A nanobody against the AP complex sigma subunit

Target, the AP complex subunit sigma: MIKGILIFNNQGKPQLSKFYHPYSEDTQQQIIRETFHLISKRDENVCNFLKGGLLIGGSDNKLIYRHYATLYFVFCEDSSESELGILDLIHVFVETLDKCFENVCELDLIFHVDKVHNILAEMEMGGWYWRPI

Starting nanobody (VHH): QVQLVESGGGLVQAGGSLRLSCTASGYTVSDAYDAWYRQAPGKERELVAAINRDGEILYADSVKGRFTISRDNTKNTVSLQMDSLKPEDTAVYYCNAHALDKGRGRREDFWGQGTQVTVSS

Here is the predicted structure of the unmutated complex.
């Protein structure tokens, strides 16, 4: 299950946060802070996922992320999801944003976050787990 | 070919004012996002002010009420009026545009060379 989607700028400011798991507000803020802390320590040449990065709610959660155009696109998932499947979803999401904004940038998120949420909602409704297989 | 040229930087006393100007060529300023970023030594580049194609404006919290971004479509310039300057405003200021590159058929980021702003205490 995808538990959350986060987008950060290079300074660690959240540009978008969407949680699918019913975390408390305090837990959401903790996840946001810890996620960027973990990602910021890694080599930026590595487009990797981070196994066992968050132990929120007493379960292992995985962080899969991509750095693109000064943005970090981060999906938080549990062990039931395919890691390669989530990497494909991140790719599709970034490509979709890139097409919609003609090369997505931080200002697109600042000025048009509602459009980004609509794209996510369409991906959810399209059964995003089953795509390109 | 898109080009951005900043001017108006310099040394100023705290509490003083400066006006930065960015002369744009190769695109119309009202057809793009236009922004000012700054970078202090040892820090990441940060957004200061931006204006979108619809004329909506955003400021960083640290500069709200002191800085004003504006466009002049006649001169094709983007300006940043900086009032009540503080030593913390010391940085290299960069003009940025996210504009259609007609040769590539997509929007690209274009940057000026930067202009130094130094605010002495």
């Amino acid at each position: 299950m995808i538990k959350g989607i986060l987008i950060f700028n290079n300074q660690g400011k959240p540009q978008l946060s969407k949680f699918y798991h019913p975390y408390s507000e305090d837990t959401q803020q903790q996840i946001i802070r810890e996620t960027f802390h973990l990602i910021s320590k890694r080599d930026e040449n590595v487009c990797n996922f981070l196994k066992g990065g968050l132990l929120i709610g007493g379960s292992d959660n995985k962080l899969i992320y991509r750095h693109y155009a000064t943005l970090y696109f981060v999906f938080c998932e549990d062990s039931s999801e395919s890691e390669l499947g989530i990497l494909d979803l991140i790719h599709v999401f970034v490509e979709t944003l890139d097409k919609c904004f003609e090369n997505v940038c931080e200002l697109d998120l600042i000025f048009h976050v509602d459009k980004v949420h609509n794209i996510l909602a369409e991906m959810e409704m399209g059964g995003w787990y089953w795509r390109p297989i | 070919q898109v080009q951005l040229v900043e001017s108006g930087g310099g040394l100023v006393q705290a509490g003083g004012s400066l006006r930065l100007s960015c002369t744009a060529s190769g695109y119309t300023v009202s057809d793009a996002y236009d922004a000012w970023y700054r970078q202090a030594p040892g820090k990441e580049r940060e957004l200061v002010a931006a204006i979108n194609r619809d004329g909506e404006i955003l400021y960083a919290d640290s500069v709200k009420g002191r800085f004003t971004i504006s466009r002049d479509n006649t001169k094709n310039t983007v300006s940043l009026q900086m009032d009540s300057l503080k030593p913390e405003d010391t940085a290299v200021y960069y003009c940025n545009a996210h504009a259609l590159d007609k040769g590539r058929g997509r929007r690209e980021d274009f940057w000026g060379q930067g202009t130094q702003v130094t605010v002495s205490s």

The site centers on target residues Phe101 to His112, beside a loop carrying Ala69 and Thr70. Its helical part exposes hydrophobic Leu107, Ile110 and Phe111 next to acidic Glu106 and Asp108, while Glu102, Asn103 and Cys105 lie in the preceding loop. Predicted structures of the complex underlie every contact and binding outcome here, and nothing is measured.

Numbering is sequential along each chain rather than by an antibody scheme. Substitutions are always in the binder, and each trial is compared with the parent, the best design up to that point.

Trial 1. Isoleucine goes in place of His98 and aspartate in place of Arg106, both in CDR3. His98 hydrogen-bonds to the backbone of target Asn103 and rests against Asn103 and Cys105, while Arg106 grazes target Asp98 and Asn103. The variant shows poorer predicted binding, with no reliable pose. Isoleucine cannot make that hydrogen bond, and aspartate brings negative charge toward an acidic surface, so either could be responsible.

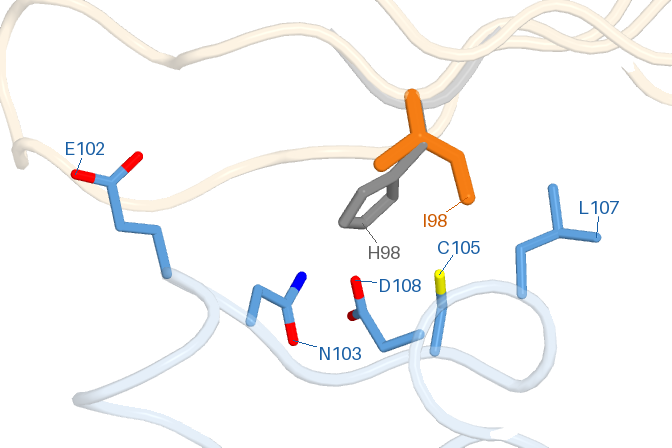
Isoleucine in place of His98, overlaid on the parent's pose near target Asn103 and Cys105, with the old side chain gray, the new one orange and target residues blue. The close-ups each come from a single predicted structure, whose polar contacts are dashed; the text goes by what most predictions agree on, which may be fewer bonds.

Trial 2. Phenylalanine replaces Tyr33 in CDR1 and isoleucine replaces Leu58 in CDR2. Tyr33 lies against target Cys105, Leu107 and Asp108 and hydrogen-bonds to Asp108 and His112, while Leu58 covers target Ile110 and Phe111. Modeling suggests that the pair greatly loosens binding, and the binder's placement is uncertain. Phenylalanine lacks the hydroxyl, which may leave those polar target groups facing a ring that cannot pair with them.

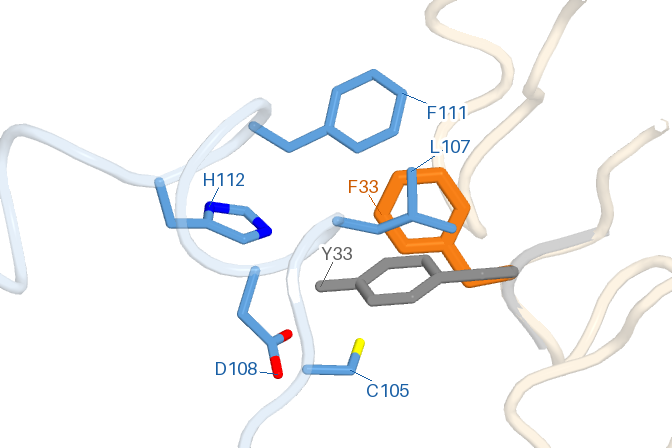
Phenylalanine in place of Tyr33, overlaid on the parent's pose near target Asp108 and His112.

Trial 3. Phenylalanine in place of Tyr33 comes with lysine for Arg106, glutamate for Arg107 and glutamine for Glu108. Arg107 forms a salt bridge with target Glu102 and backbone hydrogen bonds with Glu102 and Asn103, whereas its two neighbors only brush the target. The set yields a much looser predicted binder with no dependable pose. Besides the missing hydroxyl, the salt bridge would give way to two facing acids.

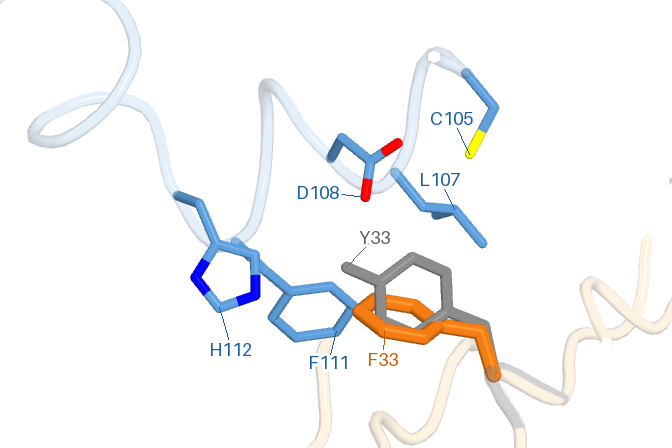
Phenylalanine in place of Tyr33, superposed on the parent's pose beside target Cys105, Leu107 and Asp108.

Trial 4. In CDR2, valine goes in place of Ala50, which touches target Leu107 and Phe111, and isoleucine in place of Leu58, which touches Ile110 and Phe111. The mutant looks like a wash in the predictions, and the parent stays. Both new side chains keep the same partners, though framework Leu47 loses target Leu107. The patch seems to accept modest aliphatic swaps, which points to Phe33 as the likelier problem in trial 2.

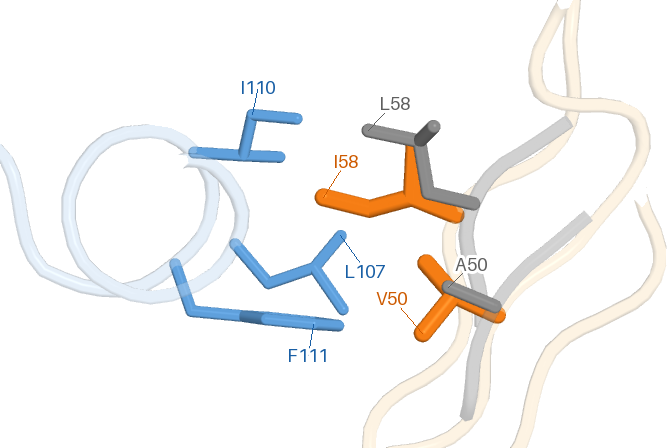
Valine in place of Ala50 and isoleucine in place of Leu58, against target Leu107, Ile110 and Phe111.

Trial 5. The substitutions are leucine for Val29, serine for Tyr33, serine for Ala99 and aspartate for Arg106. Of the old residues, only Tyr33 has substantial contacts, around target Asp108. The variant shows far poorer predicted binding and cannot be placed with confidence. Losing the ring without compensation may matter, as may adding an acid to CDR3.

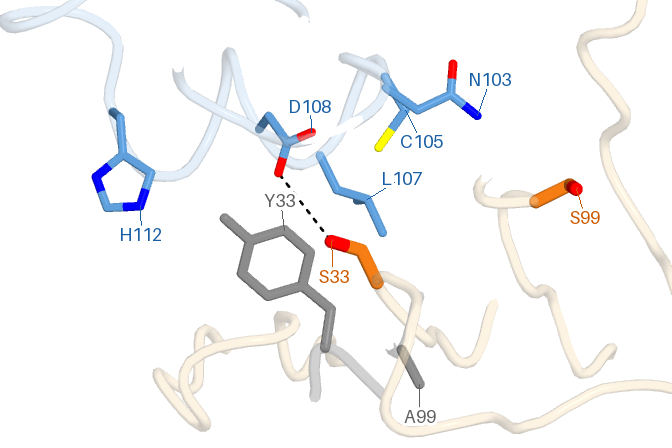
Serine in place of Tyr33 and Ala99, with target Asn103, Cys105, Leu107 and Asp108.

Trial 6. Threonine replaces Tyr33, glycine replaces Ala50, serine replaces Asn52 and tyrosine replaces Arg106. Tyr33 and Ala50 both touch target Leu107, Ala50 and Asn52 touch Phe111, and Arg106 is peripheral. The model suggests that binding loosens sharply, and it offers no firm pose. Three side chains shrink at once over the target helix, plausibly leaving it poorly covered.

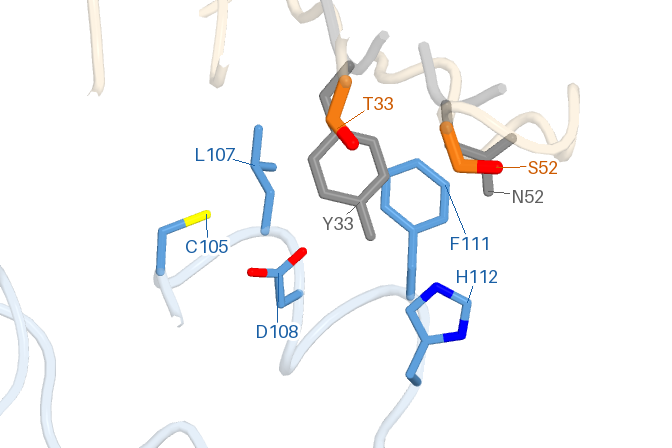
Threonine in place of Tyr33 and serine in place of Asn52, near target Leu107, Asp108 and Phe111.

Trial 7. Serine goes in place of Tyr33, the partner of target Asp108 and His112, and proline in place of CDR2 Arg53, which has no lasting contact. The pair yields a looser predicted binder of uncertain placement. Serine is probably too short to reproduce the tyrosine's bonds, and proline could reshape CDR2.

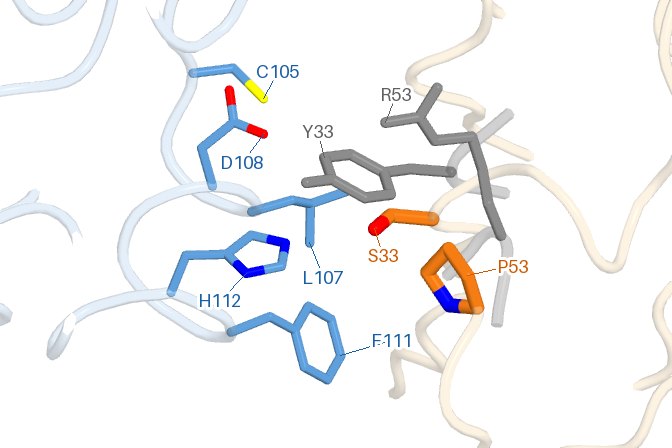
Serine in place of Tyr33 and proline in place of Arg53, with target Asp108, Phe111 and His112.

Trial 8. Histidine goes in place of Tyr33, which sits on target Cys105, Leu107 and Asp108, and glutamine in place of His98, which bonds to the target Asn103 backbone. The mutant looks like a large improvement in predicted binding and becomes the parent. The pose shifts. His33 keeps the tyrosine's packing and its bond to Asp108, while binder Glu56 takes over target His112. Gln98 touches target Thr70, Cys105 and Leu107 and hydrogen-bonds to Glu106 and to the backbone of Glu106 and Leu107. Binder Arg106 now meets target Tyr68, close to the like charge of Arg66, and Arg107 loses its salt bridge. Glutamine's flexible amide plausibly suits the exposed backbone at the start of the helix, though the two substitutions share the credit.

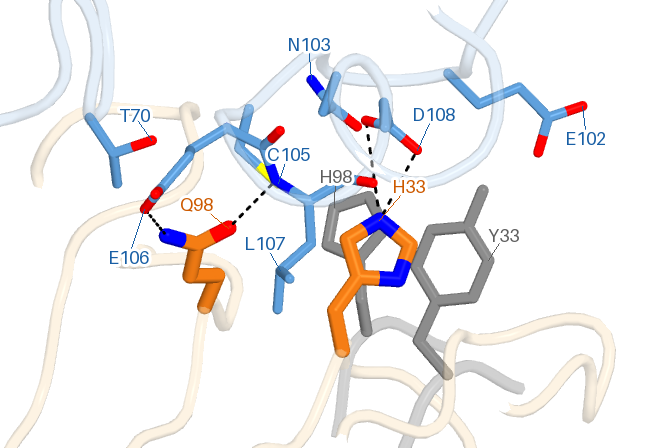
Histidine in place of Tyr33 and glutamine in place of His98, with target Thr70, Cys105, Glu106, Leu107 and Asp108.

Trial 9. Glutamine replaces His33, threonine replaces Asn52, glutamate replaces Ile57 and histidine returns in place of Gln98. His33 bonds to target Asp108, Asn52 touches Phe111, Ile57 grazes it, and Gln98 bonds to Glu106 and Leu107. The variant shows much poorer predicted binding, without a reliable pose. Undoing the glutamine's hydrogen bonds is one likely cost among several.

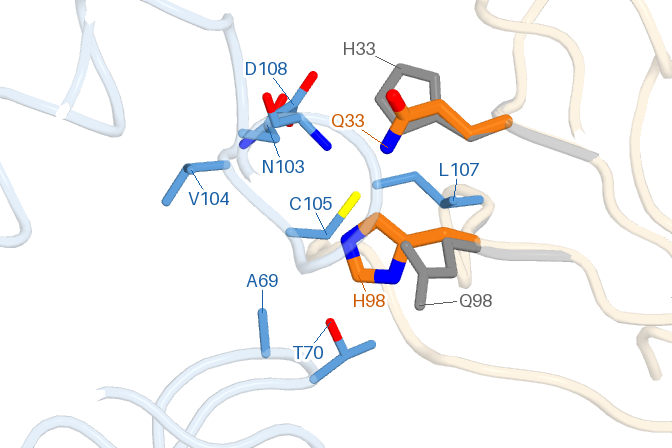
Histidine in place of Gln98 and glutamine in place of His33, overlaid on the parent's pose near target Cys105, Leu107 and Asp108.

Trial 10. Lysine goes in place of Ala50, Glu56 and Arg107, and tyrosine in place of Asn52. The three CDR2 residues surround target Phe111, with Glu56 also bonding to His112, while Arg107 lies along target Asn103 and Cys105. Modeling suggests greatly loosened binding and no settled placement. Added charge and bulk probably fit badly around the hydrophobic Phe111.

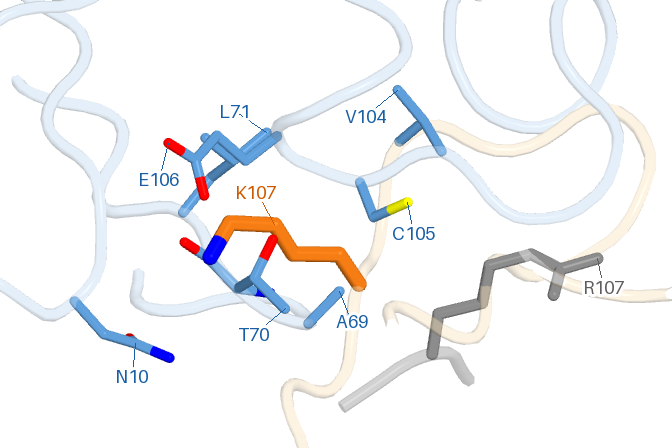
Lysine in place of Arg107, overlaid on the parent's pose near target Thr70, Cys105 and Glu106.

Trial 11. Serine replaces His33, which contacts target Cys105, Leu107 and Asp108, and phenylalanine replaces CDR3 Asn96, which only grazes Leu107. The pair yields a far looser predicted binder. Both new residues touch Leu107, and binder Tyr37 gains a bond to target Glu106. However, position 33 loses Asp108, and Gln98 loses its packing on Thr70 and Leu107 and one bond to Glu106. Here the new contacts apparently fail to make up the difference.

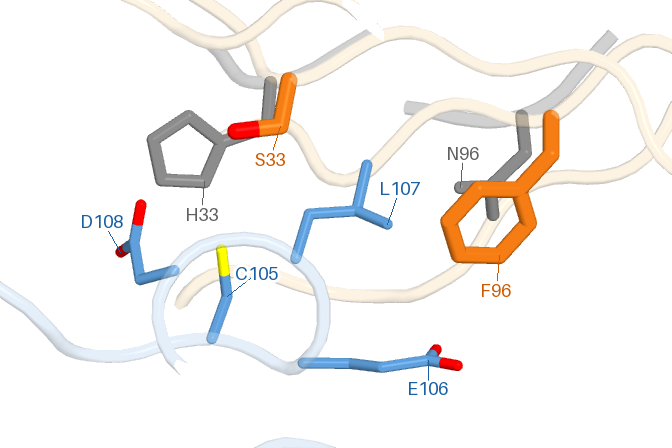
Serine in place of His33 and phenylalanine in place of Asn96, around target Leu107 and Asp108.

Trial 12. The substitutions are serine for Asp34, valine for Ala35, isoleucine for Ala50 and valine for Ile57. Asp34 has no steady contact, Ala35 brushes target Leu107, Ala50 rests on Phe111 and Ile57 skims it. The mutant looks like a step backward in the predictions. Val35 reaches Leu107 and Ile50 spans Leu107, Ile110 and Phe111, but His33 no longer packs against target Asp108 and Glu56 loses its bond to His112. The extra bulk may push these partners apart.

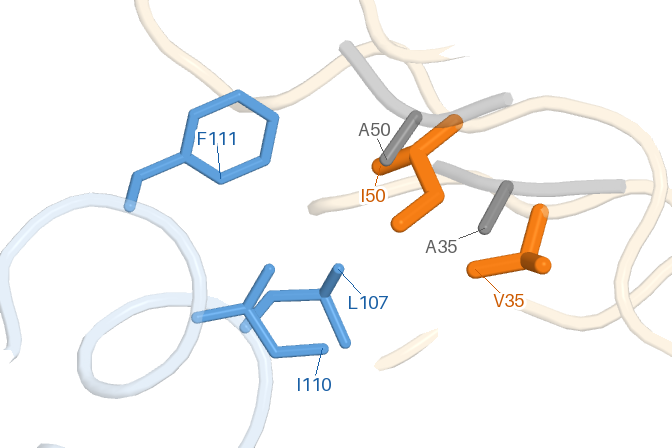
Isoleucine in place of Ala50 and valine in place of Ala35, against target Leu107, Ile110 and Phe111.

Trial 13. Threonine replaces Ile51, serine replaces Ile57, tyrosine replaces Asn96 and glutamate replaces Asp109. The isoleucines graze target Phe111 and Asn96 grazes Leu107, while Asp109 bonds to target Asn10, touches Thr70 and sits near acidic Glu106. The variant shows poorer predicted binding. Tyr96 bonds to Glu106, and Glu109 keeps the aspartate's contacts and its charge clash. Gln98 loses Thr70 and its bond to the Glu106 backbone, so the tyrosine may be competing with it.

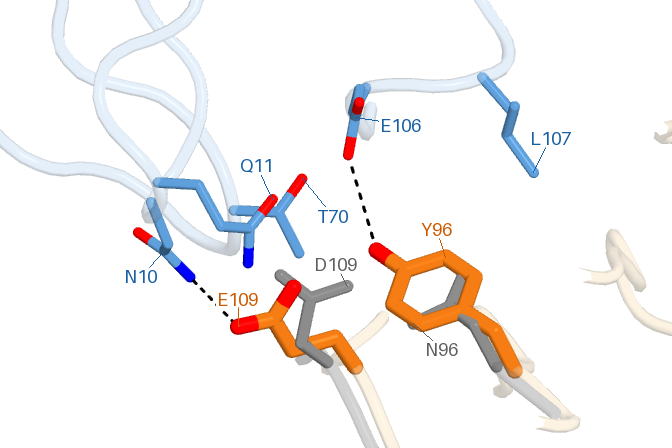
Glutamate in place of Asp109 and tyrosine in place of Asn96, near target Asn10, Thr70 and Glu106.

Trial 14. Valine goes in place of Ala50, leucine of Ile51, histidine of Arg53 and lysine of Gln98. The first two lie by target Phe111, Arg53 forms a salt bridge with Glu102, and Gln98 bonds to Glu106 and Leu107. The model suggests that binding loosens greatly, leaving no trustworthy pose. Lysine cannot accept hydrogen bonds as glutamine does, and histidine probably forfeits the salt bridge.

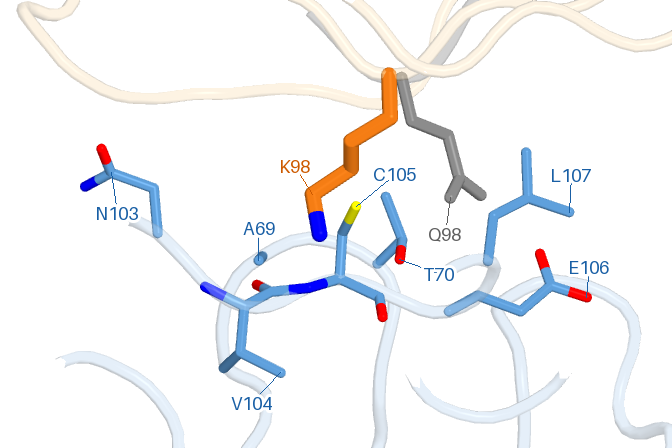
Lysine in place of Gln98, overlaid on the parent's pose near target Thr70, Glu106 and Leu107.

Trial 15. Serine for His33 and phenylalanine for Asn96, both beside target Leu107, come with valine for Ala99 and phenylalanine for Arg106. Ala99 has no steady contact, and Arg106 lies on target Tyr68 and Ala69, near positive Arg66. The set yields a tighter predicted binder, which becomes the parent. Ser33, Phe96 and Ala35 gather around Leu107, and Phe106 rests on Ala69. Arg53 moves its salt bridge from target Glu102 to Asp108, the residue position 33 gives up, although Gln98 loses Thr70 and one bond to Glu106. Only Val99 and Phe106 distinguish this variant from trial 11, so that pair accounts for the reversal. Phe106 plausibly relieves charge repulsion, while any effect of Val99, still without a target contact, would be indirect.

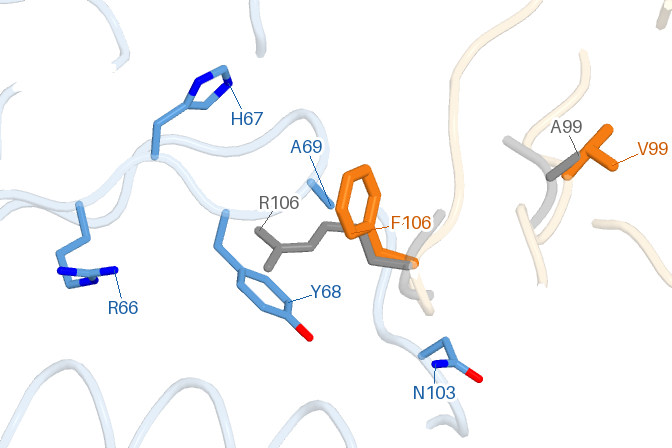
Phenylalanine in place of Arg106 and valine in place of Ala99, near target Arg66, Tyr68 and Ala69.

Trial 16. Glycine replaces Ser33, which touches target Leu107, and tyrosine replaces Arg107, which bonds to the backbone of target Glu102 and Asn103. The mutant looks like a large step backward in predicted binding. Tyr107 still lies against Asn103 and Cys105 but makes neither bond, while Gly33 hardly reaches Leu107 and Ala35 loses it. Both parts of the interface appear to suffer.

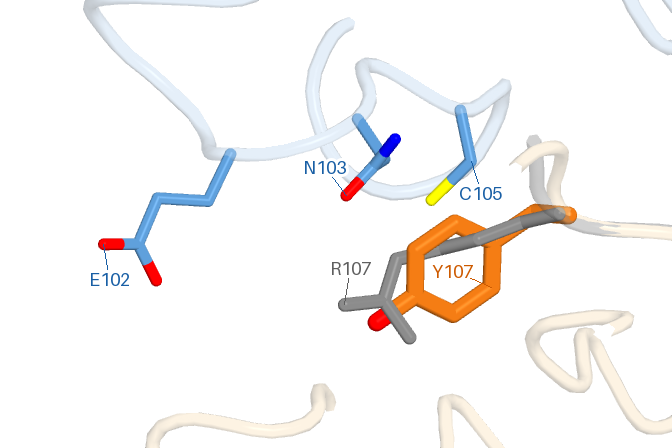
Tyrosine in place of Arg107, beside target Glu102, Asn103 and Cys105.

Trial 17. Valine goes in place of Leu58, leucine in place of Phe96, and methionine in place of Leu100 and Phe106. The old residues touch target Ile110 and Phe111, Leu107, Asn103 and Ala69, respectively. The variant shows far poorer predicted binding, with no convincing pose. All four positions stay hydrophobic, which suggests that size and shape matter too.

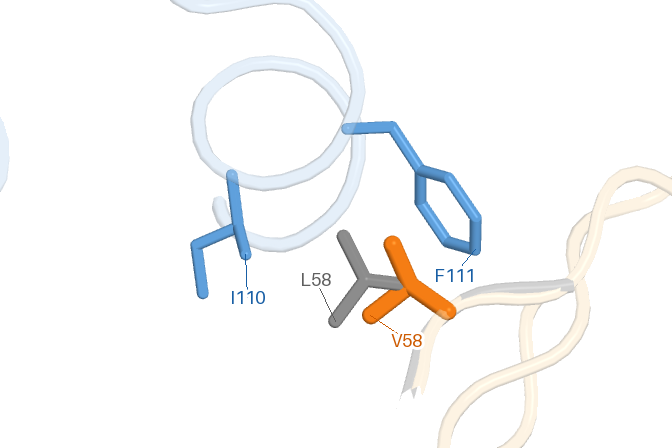
Valine in place of Leu58, overlaid on the parent's pose by target Ile110 and Phe111.

The best design is that of trial 15, carrying Ser33, Phe96, Gln98, Val99 and Phe106. It is predicted to bind far better than the starting nanobody, with moderate confidence in the interface.

Final sequence: QVQLVESGGGLVQAGGSLRLSCTASGYTVSDASDAWYRQAPGKERELVAAINRDGEILYADSVKGRFTISRDNTKNTVSLQMDSLKPEDTAVYYCFAQVLDKGRGFREDFWGQGTQVTVSS

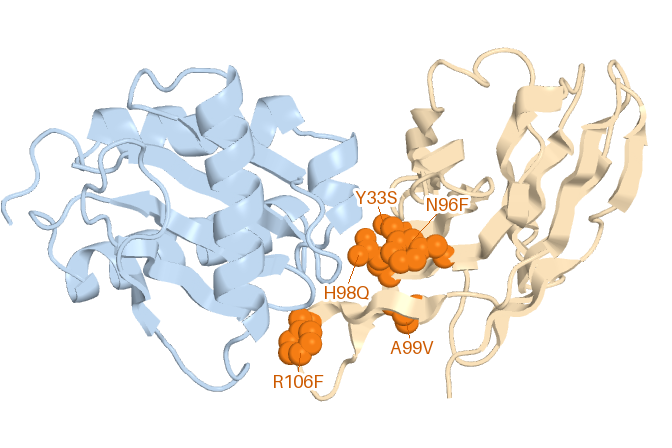
The whole final complex, with the target pale blue, the binder pale orange and side chains that differ from the start as orange spheres.

The predictions favor close-fitting cover for the target's hydrophobic helix face. Binder Ser33, Ala35 and Phe96 surround Leu107, while Ala50, Asn52, Glu56 and Leu58 enclose Phe111, with Leu47 and Leu58 on Ile110. Position 33 depends on its surroundings: histidine serves alongside Gln98, and serine only in the design that also has Val99 and Phe106.

Around that face, the predictions favor specific polar partners: glutamine at 98 for the backbone of target Glu106 and Leu107, arginine at 107 for the backbone of Glu102 and Asn103, arginine at 53 for Asp108, and glutamate at 56 for His112. An uncharged aromatic at 106 appears to suit the edge near target Ala69 and Arg66. They disfavor variants that replace Gln98 or Arg107, put acid at 106, crowd Phe111 with large or positive side chains, or trim the hydrophobic cover, though each of these is seen only in combination with other substitutions.